The target is a GFA family protein from Pseudomonas, possibly a single domain of it. Its binding site combines a short helix, the strand that follows it, and neighbouring strands and loops, offering both charged and hydrophobic side chains. The binder is a nanobody of 121 residues.

Target sequence: MTEVYQGSCLCTAIRYELLTTPKAVTHCHCAQCRKGHGAAFASYASVPRSALRILNGAEYITQYSSSESVLREFCARCGSTLFWSRSQGEFTDWVSIALGTLD

Starting nanobody: QVQLVESGGGLVQAGGSLRLSCTASGYISSILSTAWYRQAPGKERELVAAILSDGTTYYADSVKGRFTISRDNTKNTVSLQMDSLKPEDTAVYYCNANTRRGARYRYGNFWGQGTQVTVSS

Here is the predicted structure of the unmutated complex.
């Protein structure tokens, strides 16, 4: 049995799906996550990068490098924070999904 | 910059088989996954099967055990073998490639033109 999880940004211009169950739910209270989400903490879970499929709106996915090794991706139209990943070092083949964007 | 060309659709009787092919060209080294979707009239487009860059495969429950997705890296072709076809499988089938060249590059999302599969009872 294959579970497919679907998600989107607030304006729905970006739609994505996950081909595996996201793992390692994390609630991060660090300053970058609070600033990046405008929230008391951010909730993430991770999938292998190849298991994230972008269905629509890839052109609206905008990157911000919050450090030498961290990428934060969000919708250029509505600002929804979507993905967190490492650009170098360990675990570059994983991407973390902002849980609030799951449908 | 990936182009996808689909082939293999057509009309077949229930219980029969078809093999769809999707050949990729262009910047194919950036492909993270290739998937088949289908859309029947009046319904939403749905994922049918996917193959990831590491060879992992995924199938919708409605086709599991009947359909097989496979990849030929020498021909840059992803195929969908469709056995034991049912009238409910009637749809336009689309090949899709999700791409990313590297961590600092944008995701790409490329669709084929679609190929009609019609299963008569």
């Amino acid at each position: 049995m294959t579970e497919v999880y679907q998600g989107s940004c607030l304006c729905t211009a970006i739609r994505y799906e996950l081909l595996t169950t996201p793992k390692a739910v994390t609630h991060c209270h660090c300053a970058q996550c609070r600033k990046g989400h405008g929230a008391a903490f951010a909730s993430y879970a991770s999938v292998p990068r190849s298991a994230l499929r972008i269905l629509n709106g890839a052109e609206y996915i905008t990157q911000y490098s919050s450090s030498e090794s961290v990428l934060r991706e969000f919708c250029a139209r509505c600002g929804s924070t979507l993905f967190w990943s490492r650009s170098q070092g360990e675990f570059t083949d994983w991407v973390s999904i902002a849980l609030g964007t799951l449908d | 910059q990936v182009q996808l060309v689909e082939s293999g659709g057509g009309l077949v009787q229930a219980g029969g088989s078809l093999r769809l092919s999707c050949t990729a060209s262009g910047y194919i080294s950036s492909i993270l996954s290739t998937a088949w979707y289908r859309q029947a009239p009046g319904k939403e487009r749905e994922l049918v099967a996917a193959i990831l860059s590491d060879g992992t495969t995924y199938y919708a429950d409605s086709v599991k055990g009947r359909f097989t997705i496979s990849r030929d890296n020498t021909k840059n072709t992803v195929s969908l073998q469709m056995d034991s076809l049912k009238p409910e499988d009637t749809a336009v089938y689309y090949c899709n490639a999700n791409t990313r060249r590297g961590a600092r590059y944008r995701y790409g999302n490329f669709w084929g033109q679609g190929t009609q599969v019609t299963v008569s009872s």

Every structure and outcome here is a computed prediction, untested by experiment. Residues are numbered sequentially along each chain, not by an antibody scheme. Replacements are always in the binder, and each trial is compared with the working design, the best so far, which is initially the starting nanobody.

## Trial 1: Positions 96 and 98

Replacing Asn96 with Asp and Asn98 with Ile, both in CDR3, comes out behind in the prediction. The asparagines hydrogen-bond to the target's Arg53 and Ile54 backbone, respectively. Asp96 hardly reaches Arg53 despite its complementary charge, while Ile98 lies against target Ser50 and Arg53 but has no polar side chain to renew the backbone bond. The binder's Tyr37 also loses its bond to Arg53.

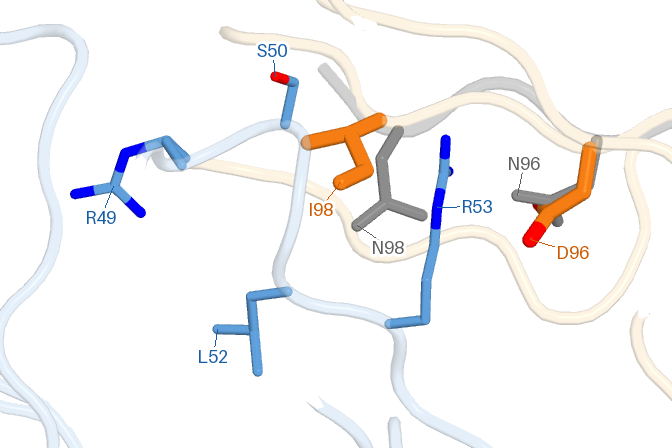
Asn96 to Asp and Asn98 to Ile near target Arg49, Ser50, Leu52 and Arg53, with old side chains gray, new ones orange and target residues blue. In every panel, a dashed line is a polar contact in that particular model; some don't hold up in repeat predictions, and the text doesn't count them.

## Trial 2: Positions 35 and 107

Ala35 to Val in CDR1, with Tyr107 to Asn in CDR3, is expected to hurt badly. No reliable complex is predicted. In the working design, Ala35 rests against target Arg53, and Tyr107 hydrogen-bonds to target Arg49 while covering target Leu52 and Ile54. Asn would offer that hydrophobic patch little, though crowding by Val could also contribute.

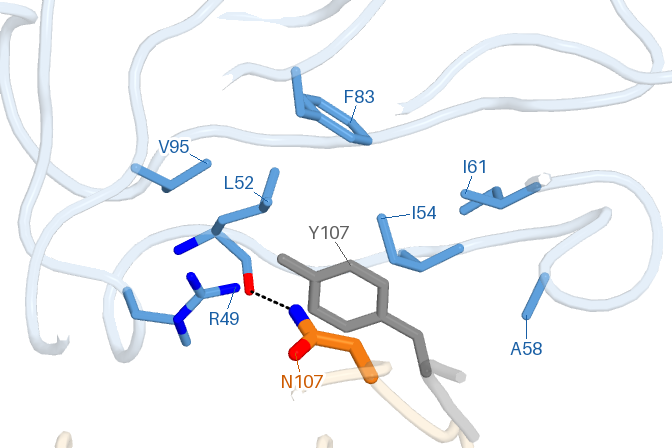
Tyr107 to Asn among target Arg49, Leu52, Ile54, Ile61 and Phe83.

## Trial 3: Position 103

Ala103 to Tyr in CDR3 comes out about level and is not kept. The alanine touches target Ser87 and bonds through its backbone to target Gln63, whereas the tyrosine finds no lasting partner. The binder's Tyr107 meanwhile gains a bond to target Glu73, which may offset the loss.

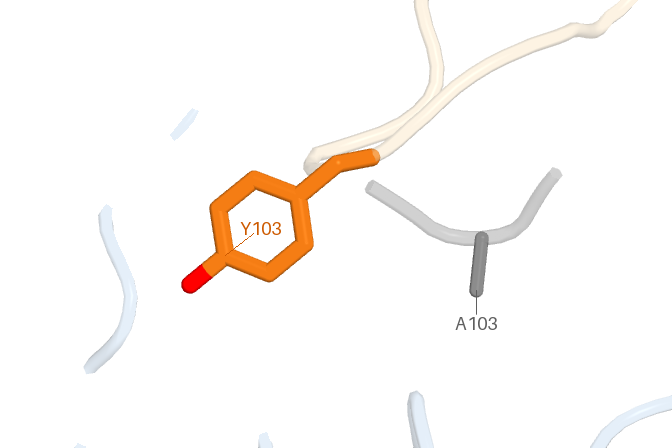
Ala103 to Tyr, with no target residue near enough to be drawn.

## Trial 4: Position 96

On its own, Asn96 to Leu falls behind in the prediction. Leu is close to Asn in size but cannot make its side-chain hydrogen bond to target Arg53, and only grazes the strand from there to Leu55. The binder's Ser33 and Ala35 lose contacts with Arg53 too, suggesting that a polar group at 96 helps seat the surrounding residues.

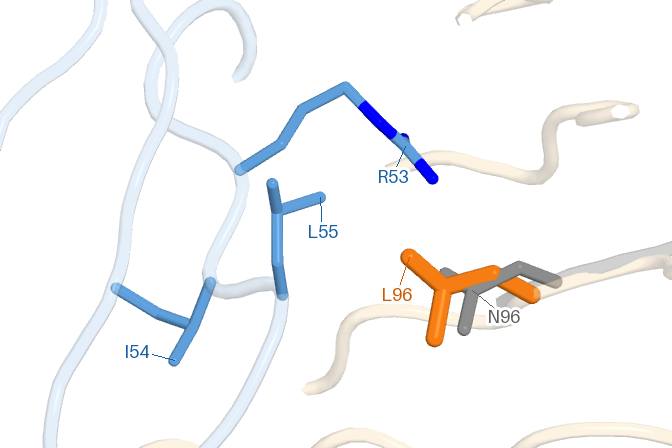
Asn96 to Leu beside target Arg53, Ile54 and Leu55.

## Trial 5: Positions 98 and 109

With Asn98 to Tyr and Asn109 to Pro, both in CDR3, the design comes out far behind. The original side chains hydrogen-bond to the target backbone, at Ile54 and Leu55 respectively. A bulky ring and a proline are probably poor substitutes for amides at a strand edge, but the variant yields no dependable pose to inspect.

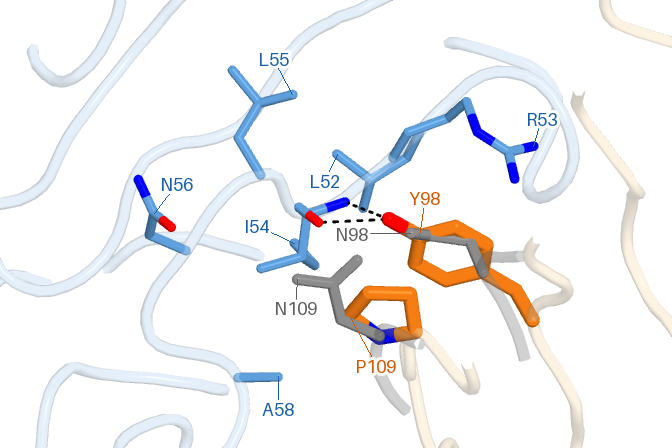
Asn98 to Tyr and Asn109 to Pro along target Leu52 to Asn56.

## Trial 6: Positions 33 and 108

Ser33 to Asp in CDR1, together with Gly108 to Asp in CDR3, is expected to hurt. Ser33 engages target Arg53 through both backbone and side chain. Asp33 keeps only the backbone bond and forms no salt bridge, and the binder's Arg100 loses its own with target Glu73. Position 108 has no persistent contact either way, although losing glycine could restrict the loop.

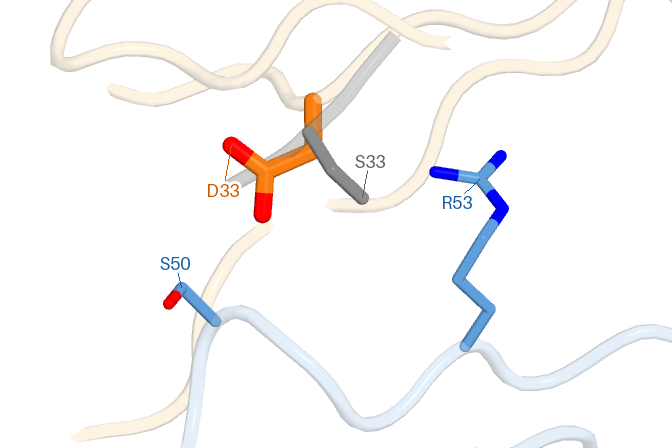
Ser33 to Asp beside target Ser50 and Arg53.

## Trial 7: Position 33

The single replacement Ser33 to Gly comes out behind. The bonds from this position to target Arg53 disappear, including the backbone one that glycine could in principle make, and the binder's Leu32 slips off target Ser50. Serine therefore seems to steady CDR1 as well as supplying a hydroxyl.

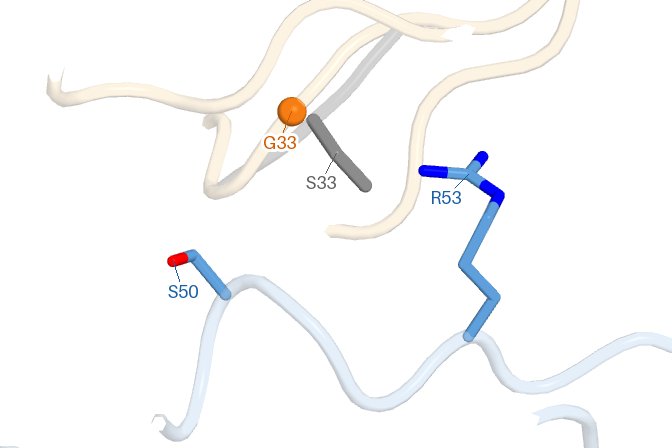
Ser33 to Gly near target Ser50 and Arg53.

## Trial 8: Positions 59 and 96

Pairing Tyr59 to Ser in CDR2 with Asn96 to Phe puts the design far behind, without a credible binding pose. Tyr59 has no regular target partner but may support the nanobody's fold. Phe96, like Leu, lacks a polar group for target Arg53, and adds bulk as well.

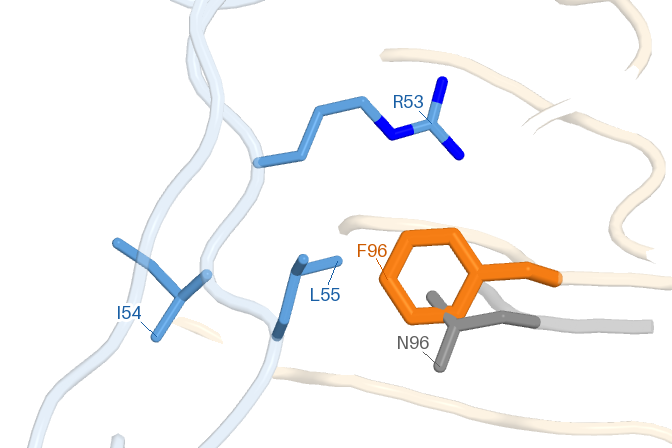
Asn96 to Phe by target Arg53, Ile54 and Leu55.

## Trial 9: Positions 96 and 106

Asn96 to Glu and Arg106 to Glu, both in CDR3, are together expected to hurt greatly. The prediction settles on no trustworthy complex. Arg106 only brushes target Ile61, so its contacts explain little. Glu96 may be too long to reproduce the asparagine's bond to target Arg53, and the pair also makes the loop much more negative.

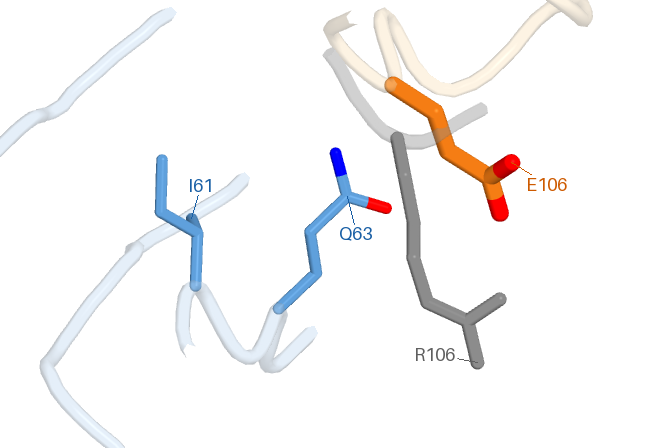
Arg106 to Glu near target Ile61 and Gln63.

## Trial 10: Positions 98 and 103

Combining Asn98 to Tyr with Ala103 to Ser comes out far behind, and the pose is uncertain. Asn98 normally fits against target Arg53 and Ile54, bonding to the latter's backbone. Since position 103 tolerates even tyrosine, suspicion falls on the ring at 98, although it is never tested alone.

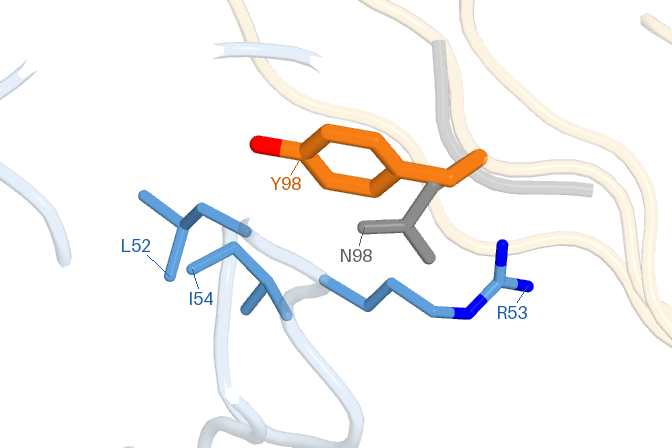
Asn98 to Tyr beside target Leu52, Arg53 and Ile54.

## Trial 11: Positions 35 and 104

Ala35 to Tyr, with Arg104 to Ser in CDR3, is expected to hurt severely. No convincing arrangement emerges. Tyr may not fit where Ala meets target Arg53. Ser is probably too short to replace Arg104, which hydrogen-bonds to the target's Ser65 and Glu68 backbone and touches its Ser87.

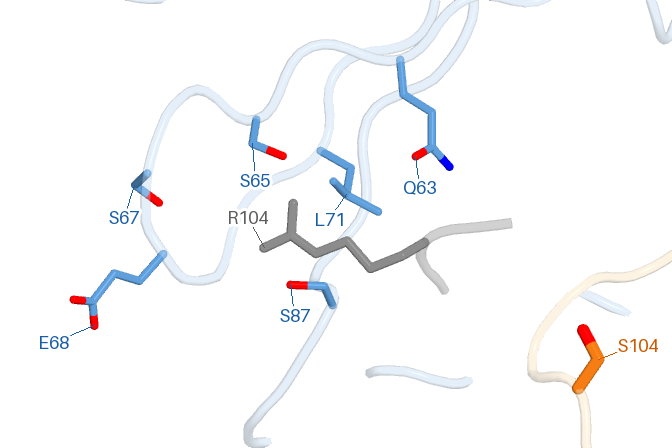
Arg104 to Ser near target Gln63, Ser65, Glu68 and Ser87.

## Trial 12: Positions 32 and 35

The CDR1 replacements Leu32 to Tyr and Ala35 to Pro fall far behind in the prediction, leaving no secure pose. The original residues sit against target Ser50 and Arg53, respectively. Tyr could crowd the target's helix, and Pro, which has no backbone NH, could disturb the binder's own strand.

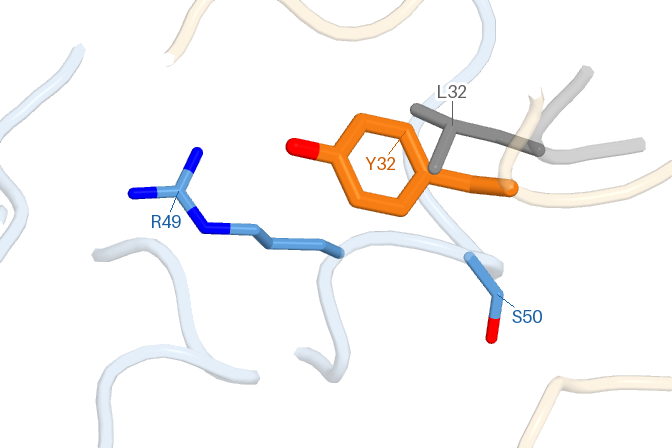
Leu32 to Tyr next to target Arg49 and Ser50.

## Trial 13: Positions 53 and 100

Ser53 to Arg in CDR2 and Arg100 to Tyr in CDR3 come out ahead, and both enter the working design. Arg100 forms a salt bridge with target Glu73 but lies close to the equally positive target Arg49. Neutral Tyr100 gives up the bridge, rests against Arg49 and hydrogen-bonds to it. The binder's Ser53 scarcely meets target Ser50, and its replacement holds no stable contact. Relief of charge repulsion is thus a plausible explanation, though neither change is isolated.

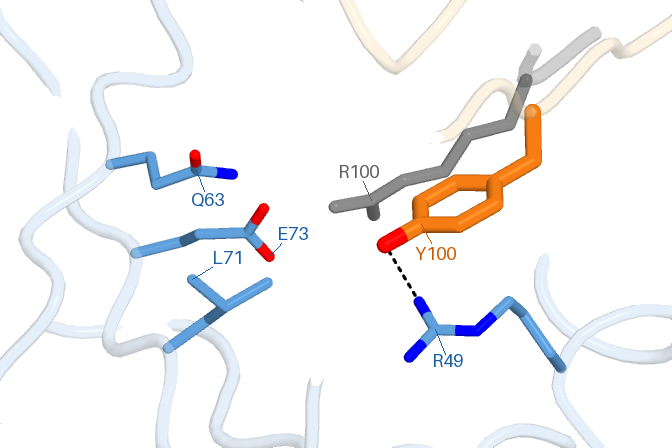
Arg100 to Tyr among target Arg49, Gln63, Leu71 and Glu73.

## Trial 14: Positions 32 and 33

Leu32 to Met with Ser33 to Asn is expected to hurt. Met, like Leu, touches target Arg49 and Ser50. Asn33 still bonds to target Arg53, but trades serine's backbone bond there for bonds to the target backbone at Ser50 and Leu52. The binder's Tyr100 and Arg106 lose their bonds to target Arg49 and Gln63, respectively, so new local bonds may come at a cost elsewhere.

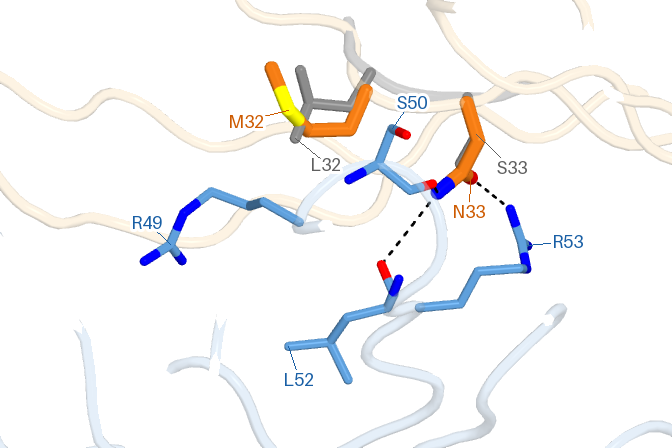
Leu32 to Met and Ser33 to Asn near target Arg49, Ser50, Leu52 and Arg53.

## Trial 15: Positions 32 and 96

Leu32 to Met with Asn96 to Ser is expected to help, and the working design takes on both. Ser96 keeps the side-chain bond to target Arg53 and adds a backbone bond, perhaps because a shorter residue allows a closer approach. Met32 retains target Ser50 but leaves Arg49. The binder's Tyr105 now lies against target Gln63 and Leu71, and its Tyr107 bonds to Arg49 in place of Tyr100. The contacts point toward Ser96, but the credit belongs to the pair.

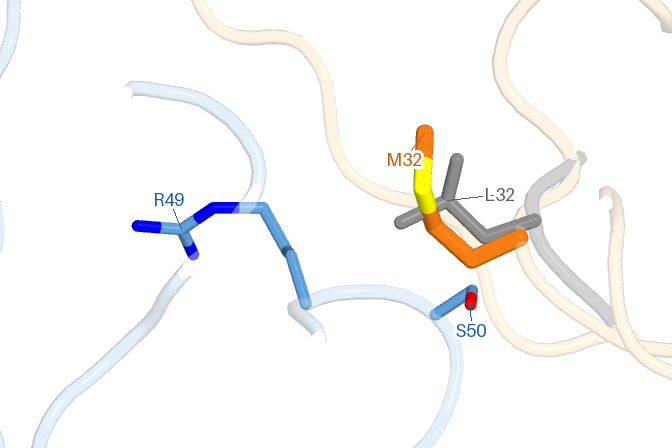
Leu32 to Met beside target Arg49 and Ser50.

## Trial 16: Position 52

Alone, Leu52 to Met in CDR2 comes out ahead and is carried forward. Leu touches target Ser50 and Ala51, and the longer, unbranched Met keeps these while reaching target Leu19 and Thr20. The binder's Ala50 also settles against Leu19, and its framework Leu47 against target Val4. The predicted gain probably comes from fuller coverage of this largely nonpolar surface.

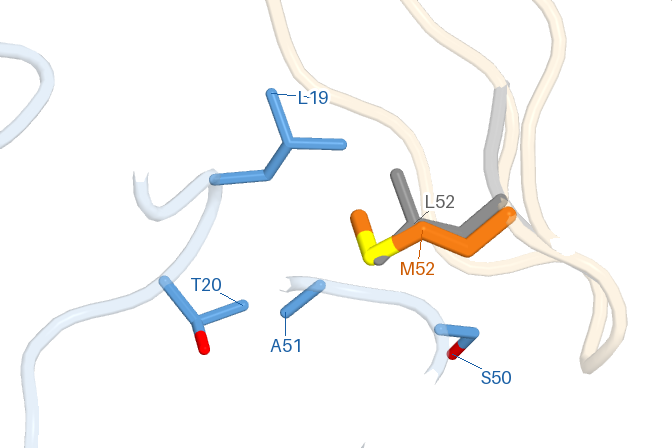
Leu52 to Met with target Leu19, Thr20, Ser50 and Ala51.

## Trial 17: Positions 96 and 100

Ser96 to His plus Tyr100 to Met comes out far behind. His96 preserves serine's bonds to target Arg53, and Met100 still touches target Arg49, so the local contacts do not explain so large a drop. The binder's Ala35 loses Arg53 and its Tyr105 loses target Gln63, which may reflect a shifted fit.

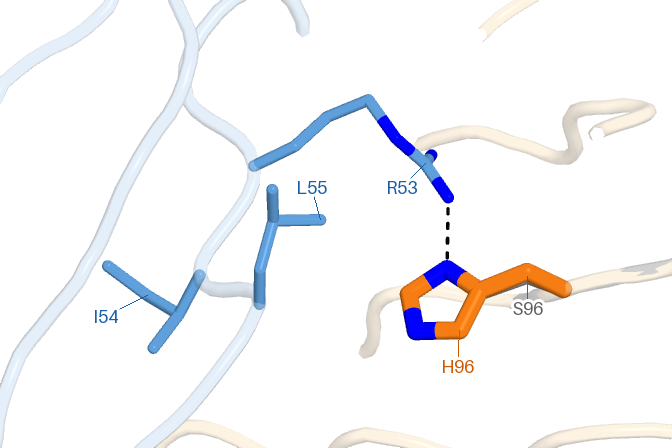
Ser96 to His beside target Arg53, Ile54 and Leu55.

## The resulting design

The best design is that of trial 16, carrying Leu32 to Met, Leu52 to Met, Ser53 to Arg, Asn96 to Ser and Arg100 to Tyr. It comes out far ahead of the starting nanobody, with a confidently predicted interface.

Final nanobody: QVQLVESGGGLVQAGGSLRLSCTASGYISSIMSTAWYRQAPGKERELVAAIMRDGTTYYADSVKGRFTISRDNTKNTVSLQMDSLKPEDTAVYYCSANTYRGARYRYGNFWGQGTQVTVSS

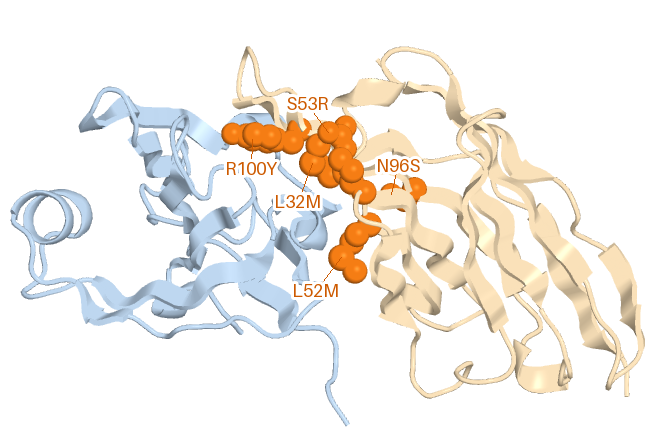
The final complex, with the target pale blue, the binder pale orange and side chains that differ from the start as orange spheres.

The predictions favor a binder built around the target strand from Arg53 to Leu55. Binder Ser33, Ser96 and Tyr37 hydrogen-bond to that arginine, with little Ala35 alongside, and Tyr37 also reaches target Glu17. Asn98 and Asn109 supply amides to the strand's backbone. On one flank, a flexible hydrophobic Met at binder position 52 extends to target Leu19 and Thr20. On the other, the binder's tyrosines do the work: Tyr100 against target Arg49, Tyr105 over target Gln63 and Leu71, and Tyr107 covering target Leu52, Ile54 and Ile61 while bonding to Arg49 and Glu73.

The predictions argue against replacing Ser33 or putting a nonpolar residue at 96. More tentatively, since the evidence comes from paired replacements, they discourage bulk at 35, 96 and 98, the loss of Tyr107, and positive charge facing target Arg49. Acidic residues aimed at target Arg53 bring no predicted benefit in these trials, and small, neutral hydrogen-bonding side chains appear to suit it best.